A binding site that mixes acidic, basic and neutral polar side chains with exposed aromatic rings poses a double problem: a binder must pay for the water it displaces with well-placed hydrogen bonds and ion pairs, while offering nonpolar surface to the rings. The strands and loops of an NPCBM/NEW2 domain-containing protein from Kitasatospora presented such a site to a nanobody. All structures and outcomes described here came from computation, and none was checked by experiment.

The target sequence was: MDDLQPVDNHRGKYDRGPQSVNGTLYPTVLSSTCATSTWQLDRQYTRLTVSYGLADSSSSGKTVQMYIELDGTRKLERDVAVGSTTPVDLDVRGVFRITLASNYCYAFGLNNVGAWIDPVVIKAP

The starting nanobody, which served as the first working design, was: QVQLQESGGGLVQAGGSLRLSCAVSGITVSIANMYWYRQAPGKQRELVAIIRTSGKTFYADSAKGRFTISRDNTKNTVYLQMDNLKPEDTAVYYCNAERSLSEYWGQGTQVTVSS

The first step, Ser54→Glu + Ser100→Ala + Leu101→Tyr in the nanobody, gave a large predicted loss. Ser54 had hydrogen-bonded to target Asp79, Ser100 to target Glu69 and Arg74, and Leu101 had rested against target His10 and Thr36. The variant could not be placed reliably. Repulsion between carboxylates, a missing hydroxyl and added bulk were all plausible causes.

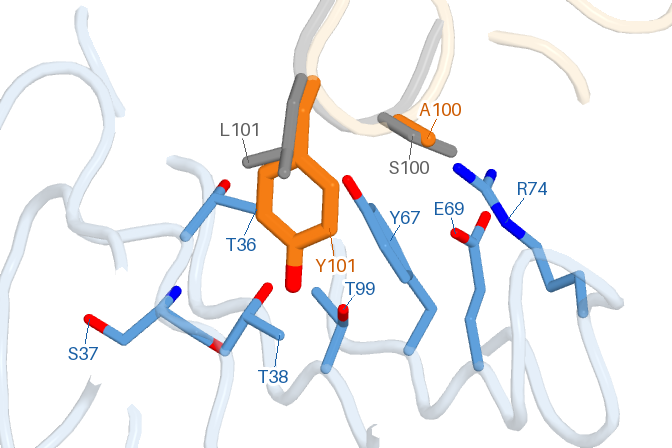
Leu101→Tyr and Ser100→Ala overlaid on the earlier pose near target Thr36, Glu69 and Arg74, with old side chains gray, new ones orange and target residues blue. The close-ups each come from a single predicted structure, whose polar contacts are dashed; only those that persist from model to model count as bonds in the text.

With Tyr35→Met + Lys56→Asn, the nanobody ranked higher and became the working design. Lys56 had lain against target Thr63, whereas Asn56 hydrogen-bonded to target Asp79. In CDR1, Tyr35 had packed against target Tyr106, while Met35 made no consistent contact at this stage. The new bond may have helped, although this step did not separate the mutations.

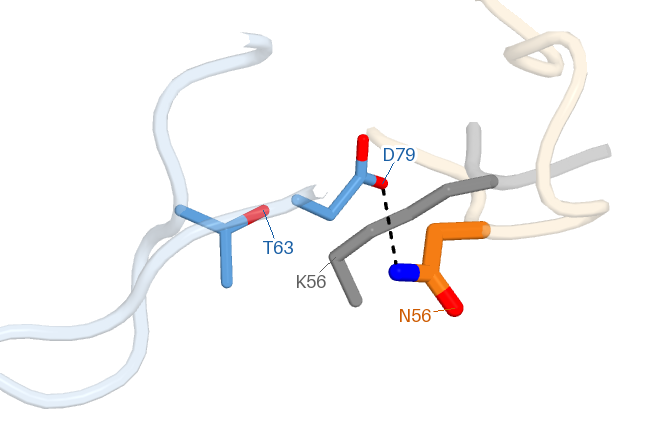
Lys56→Asn beside target Thr63 and Asp79.

Thr53→Tyr + Arg99→Glu made the modelled interaction much weaker. Binder Arg99 had sat against target Arg74, so reversing its charge might have relieved repulsion. However, a bulky ring also replaced Thr53, which had hydrogen-bonded to target Gln65 and Glu77, and no dependable binding geometry emerged.

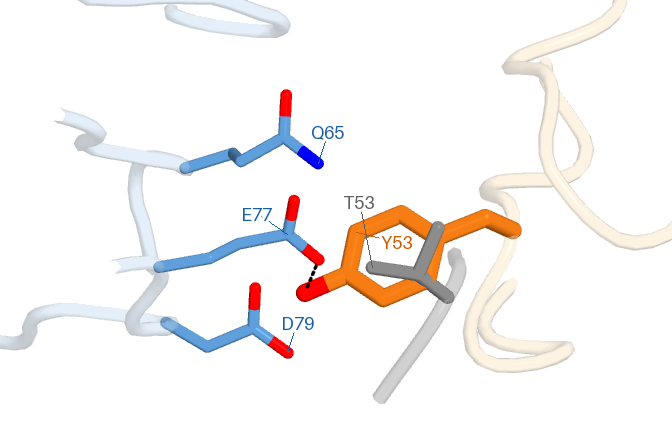
Thr53→Tyr with target Gln65, Glu77 and Asp79.

Thr53→Val alone ranked far lower, again without a well-defined complex. Valine has nearly the shape of threonine, with a methyl in place of the hydroxyl. The result therefore suggested that this CDR2 position depended on its hydrogen bonds to target Gln65 and Glu77.

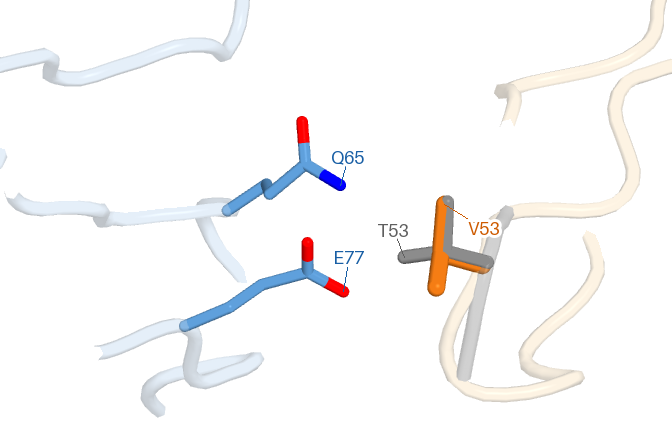
Thr53→Val overlaid on the earlier pose beside target Gln65 and Glu77.

A large predicted loss followed Asn33→Asp + Arg52→Thr + Phe58→Ala. Asn33 had hydrogen-bonded to target Gln65, Arg52 had bonded to target Thr63 and paired with target Asp79, and Phe58 had covered target Lys62 and Phe108. Polar and nonpolar contacts were disturbed together, and the uncertain structure left the blame unassigned.

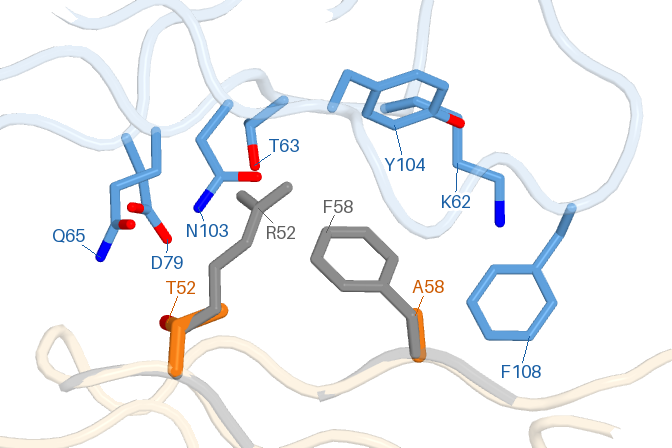
Arg52→Thr and Phe58→Ala overlaid on the earlier pose near target Lys62, Thr63, Asp79 and Phe108.

Ala32→Leu + Phe58→Tyr + Asn96→Glu brought a predicted gain and was carried forward. Tyr58 kept the ring packing against target Lys62 and Phe108 and added hydrogen bonds to target Thr63, including its backbone, as a new hydroxyl could allow. Glu96, unlike the asparagine, packed against and hydrogen-bonded to target Tyr106, while position 32 had no lasting contact before or after. Elsewhere, binder Glu98 reached target Tyr106, binder Glu103 bonded to target His10, and binder Lys64 no longer lay near the like charge of target Lys62. No single mutation could be credited.

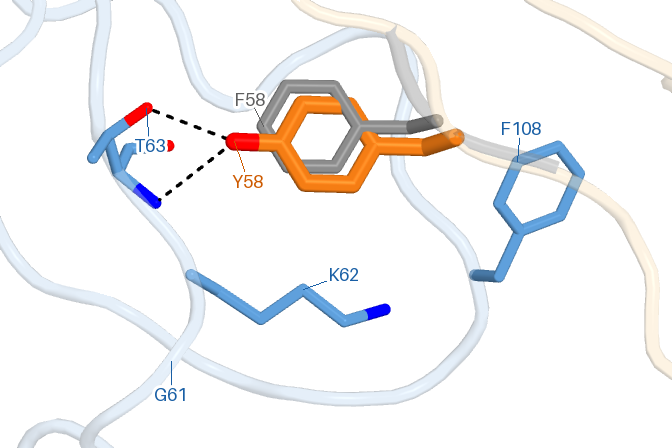
Phe58→Tyr with target Lys62, Thr63 and Phe108.

After Tyr59→Ala + Glu103→Tyr, the modelled interaction was far weaker. Position 59 only grazed target Phe108 in either form. Binder Glu103, however, had formed a salt bridge with target Arg11 and a hydrogen bond with target His10, whereas tyrosine offered only hydrogen bonding to that arginine. Binder Glu98 also lost packing and its bond to target Asn103. Removal of the negative charge seemed the likelier cause.

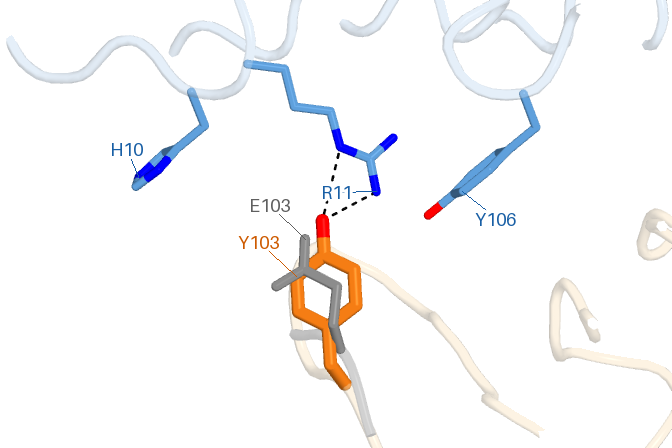
Glu103→Tyr near target His10, Arg11 and Tyr106.

Asn56→Leu ranked higher and entered the working design. The hydrogen bond to target Asp79 gave way to packing against the same residue. Since binder Arg52 and Ser54 already supplied polar partners for that carboxylate, nonpolar cover may have been worth more than another hydrogen bond.

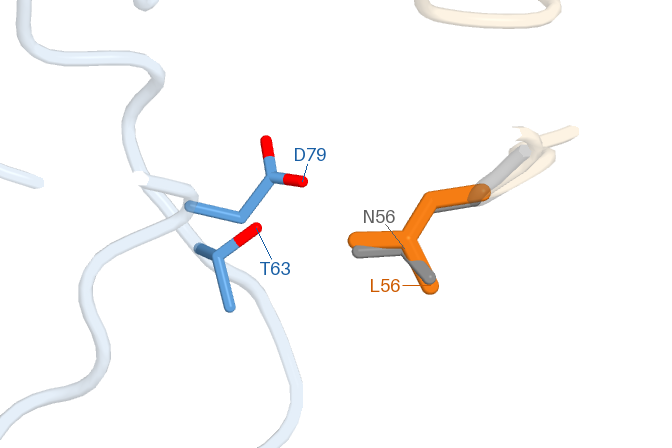
Asn56→Leu beside target Thr63 and Asp79.

The next step, Leu56→Tyr + Tyr58→Phe + Ser100→Phe, produced a large predicted loss. It enlarged the residue against target Asp79, removed the hydroxyl near target Thr63, and put a ring where serine had bonded to target Glu69 and Arg74. Crowding and lost hydrogen bonds were both possible, but there was no trustworthy pose to distinguish them.

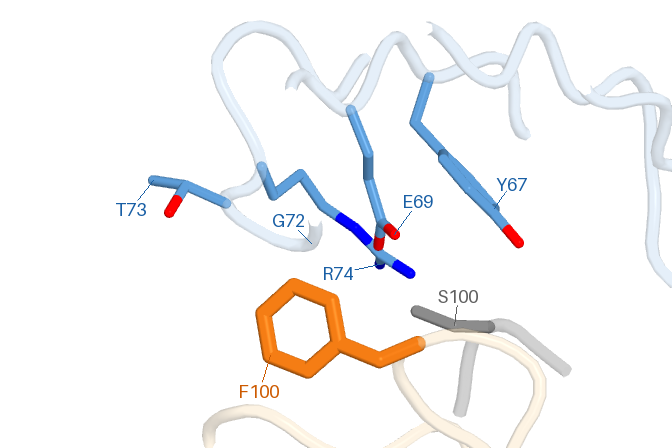
Ser100→Phe with target Tyr67, Glu69 and Arg74.

Tyr59→His + Ser100→Gly ranked far below the working design. His59, like tyrosine, merely brushed target Phe108. Gly100 preserved a backbone hydrogen bond to target Arg11 but lost the bonds to target Glu69 and Arg74. This pointed to the serine hydroxyl, which can both donate and accept, although glycine may also have loosened CDR3.

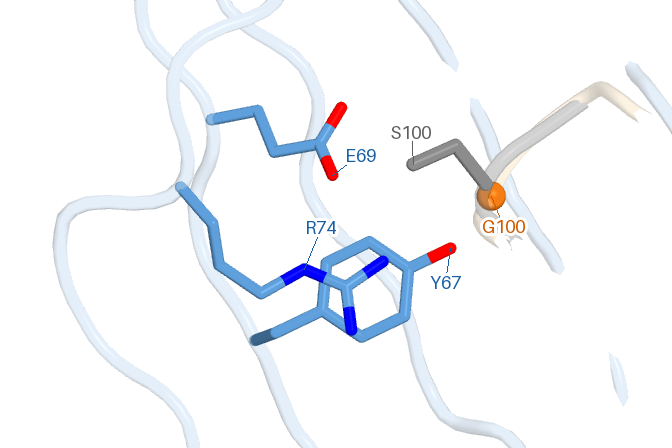
Ser100→Gly near target Tyr67, Glu69 and Arg74.

On its own, Asn33→Asp greatly weakened the modelled interaction and left the nanobody without a settled position. The amide had hydrogen-bonded to target Gln65. Aspartate is similar in size but charged and unable to donate, so the loss probably reflected chemistry more than fit.

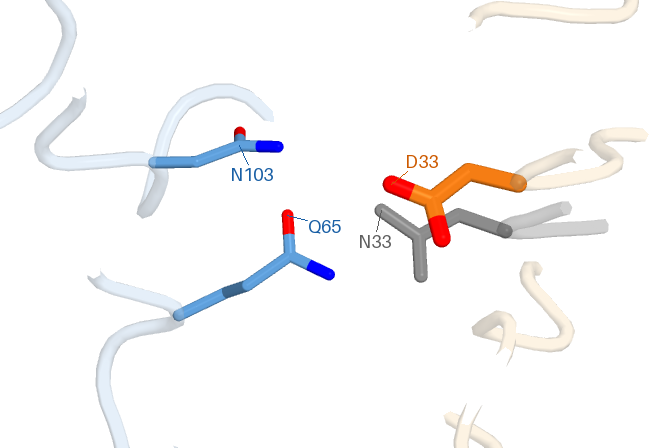
Asn33→Asp beside target Gln65 and Asn103.

For Thr53→Ile, the predicted loss was large, and no convincing complex formed. Like valine, isoleucine kept the branched shape but could not hydrogen-bond to target Gln65 and Glu77, which strengthened the case for the hydroxyl.

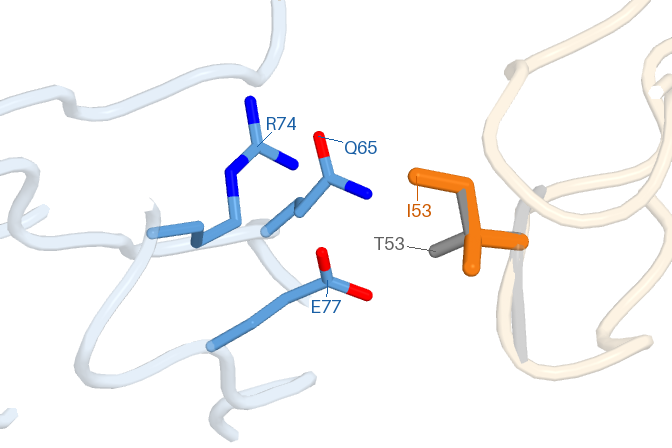
Thr53→Ile overlaid on the earlier pose near target Gln65, Arg74 and Glu77.

Glu96→Asn + Leu101→Pro ranked lower. By now Glu96 made only marginal contact with target Tyr106, as did its replacement. Pro101 still lay against target His10 but lost the backbone hydrogen bond to it and the packing against target Thr36. Binder Ser100 also lost its backbone bond to target Arg11. Proline lacks an amide hydrogen and restricts the chain, so it may have distorted this stretch of CDR3.

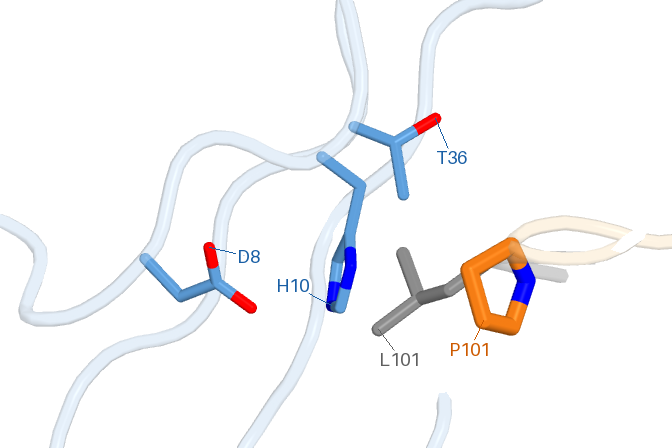
Leu101→Pro with target Asp8, His10 and Thr36.

The modelled interaction became much weaker with Ser54→Gly + Tyr58→Lys + Ser100→Ala. Each mutation removed a hydroxyl, from residues that had bonded respectively to target Asp79, to target Thr63, and to target Glu69 and Arg74. The ring against target Phe108 went too. With the binding mode unresolved, their separate costs remained unknown.

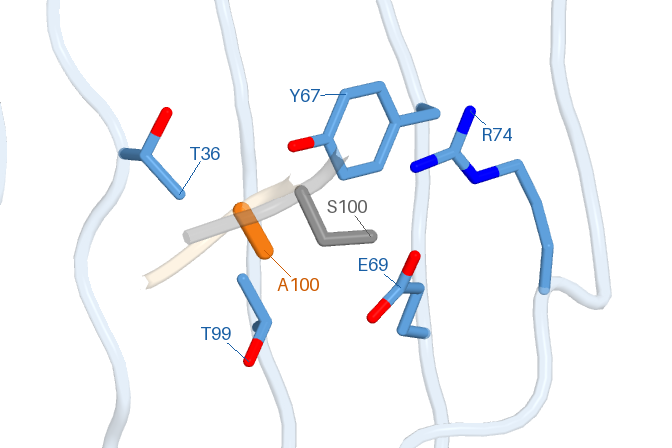
Ser100→Ala near target Thr36, Tyr67, Glu69 and Arg74.

Asn33→Met + Glu96→Asn led to a large predicted loss. Met33 packed against target Tyr106 instead of bonding to target Gln65, and Asn96 made no persistent contact. Binder Thr53 also lost its bond to that glutamine, and binder Glu98 its bond to target Asn103. A new salt bridge from binder Arg99 to target Glu77 did not compensate. Together with the aspartate result, this suggested that position 33 needed its neutral amide.

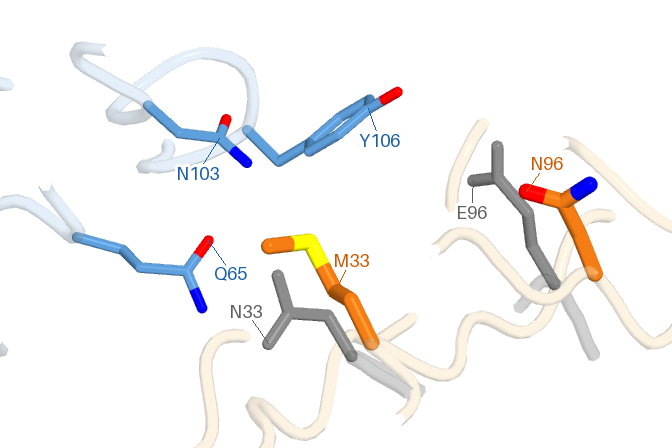
Asn33→Met and Glu96→Asn with target Gln65, Asn103 and Tyr106.

The reversion Met35→Tyr ranked lower. In the working design, Met35 had come to rest against target Tyr106, whereas tyrosine only skimmed target Asn103. Binder Glu98 lost its packing against target Tyr106, and binder Ser100 its backbone bond to target Arg11. Flexible methionine perhaps fitted beside the target ring with less disturbance to CDR3.

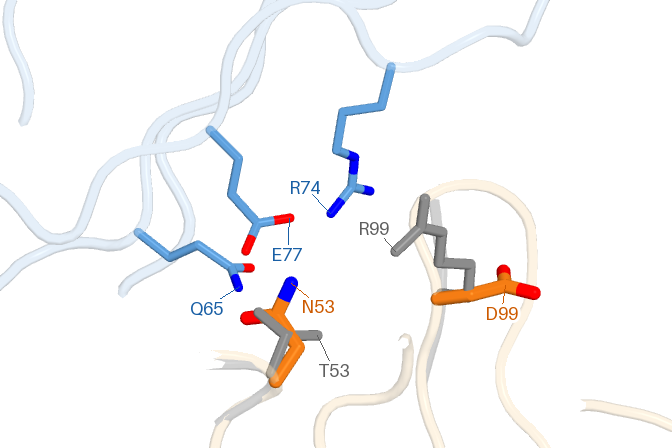
Met35→Tyr beside target Asn103 and Tyr106.

Tyr59→Pro + Glu96→Gly weakened the modelled interaction. Position 59 stayed at the fringe of target Phe108, and position 96 gave up only a faint contact with target Tyr106. The contacts did not explain this loss, though both mutations could have altered backbone conformation.

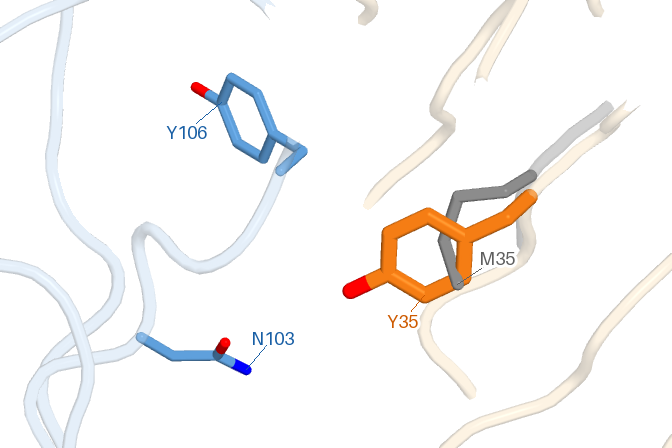
Tyr59→Pro near target Phe108.

Arg52→Ile caused a large predicted loss. Arginine had hydrogen-bonded to the side chain and backbone of target Thr63, lain along target Gln65 and formed a salt bridge with target Asp79. Isoleucine scarcely reached the latter two. Binder Tyr58 also lost its contact with target Lys62 and its bond to the target Thr63 backbone, suggesting that the long, charged side chain helped to seat its neighbours.

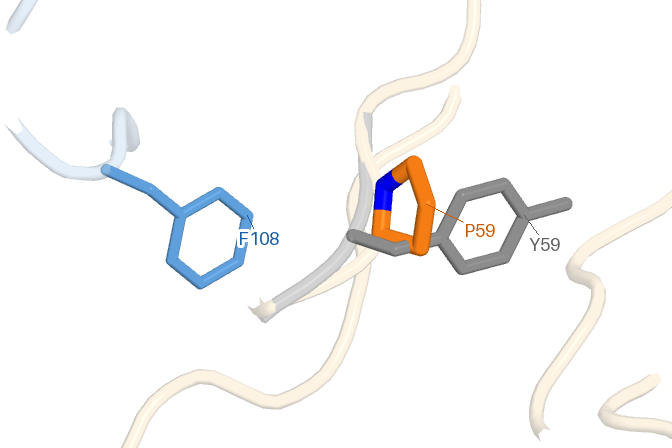
Arg52→Ile with target Thr63, Gln65 and Asp79.



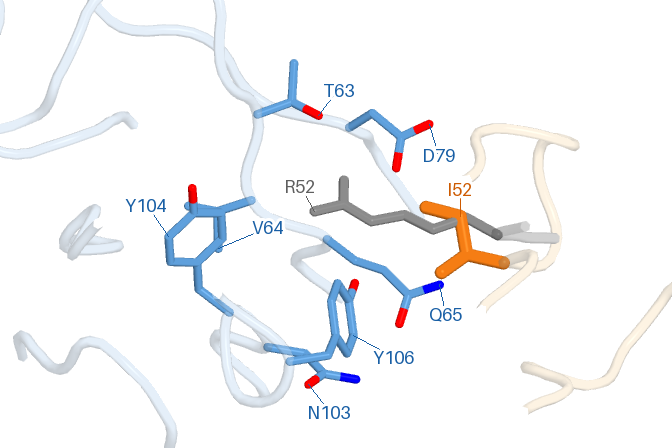
Arg52→Ile with target Thr63, Gln65 and Asp79.

The best design combined Ala32→Leu + Tyr35→Met + Lys56→Leu + Phe58→Tyr + Asn96→Glu. It ranked far higher than the start, and its interface was predicted with confidence.

Its sequence was: QVQLQESGGGLVQAGGSLRLSCAVSGITVSILNMMWYRQAPGKQRELVAIIRTSGLTYYADSAKGRFTISRDNTKNTVYLQMDNLKPEDTAVYYCEAERSLSEYWGQGTQVTVSS

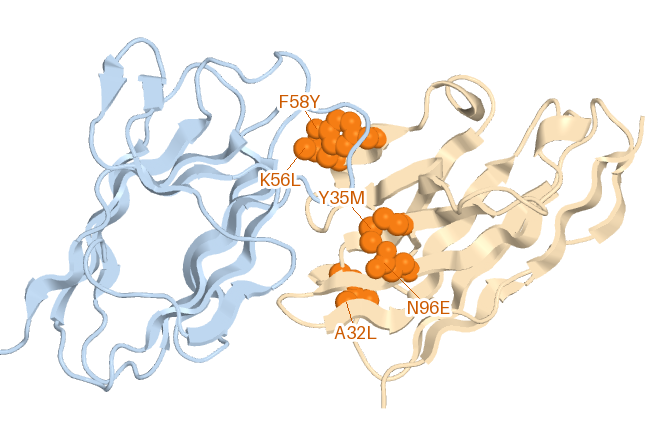
The final complex, with the target pale blue, the nanobody pale orange and side chains differing from the start as orange spheres.

Overall, the predictions favored a binder that matched the polar strands closely. The clearest requirements were a neutral amide at position 33 for target Gln65, arginine at 52 for target Thr63 and Asp79, and a small hydroxyl-bearing residue at 53 for target Gln65 and Glu77. Combined mutations gave less direct support to serine at 100, against target Glu69 and Arg74, to leucine at 101, and to an acid at 103, which joined binder Glu98 in pairing with target Arg11.

Around these, the models favored methionine at 35 against target Tyr106, leucine at 56 against target Asp79 and, less certainly, tyrosine at 58, while the unchanged binder Leu47, Ile50 and Ala60 covered the target's aromatic loop. They argued against nonpolar replacements at 33, 52 or 53 and an acid at 33, and probably also against proline at 101 or removal of the hydroxyl at 100 or the charge at 103.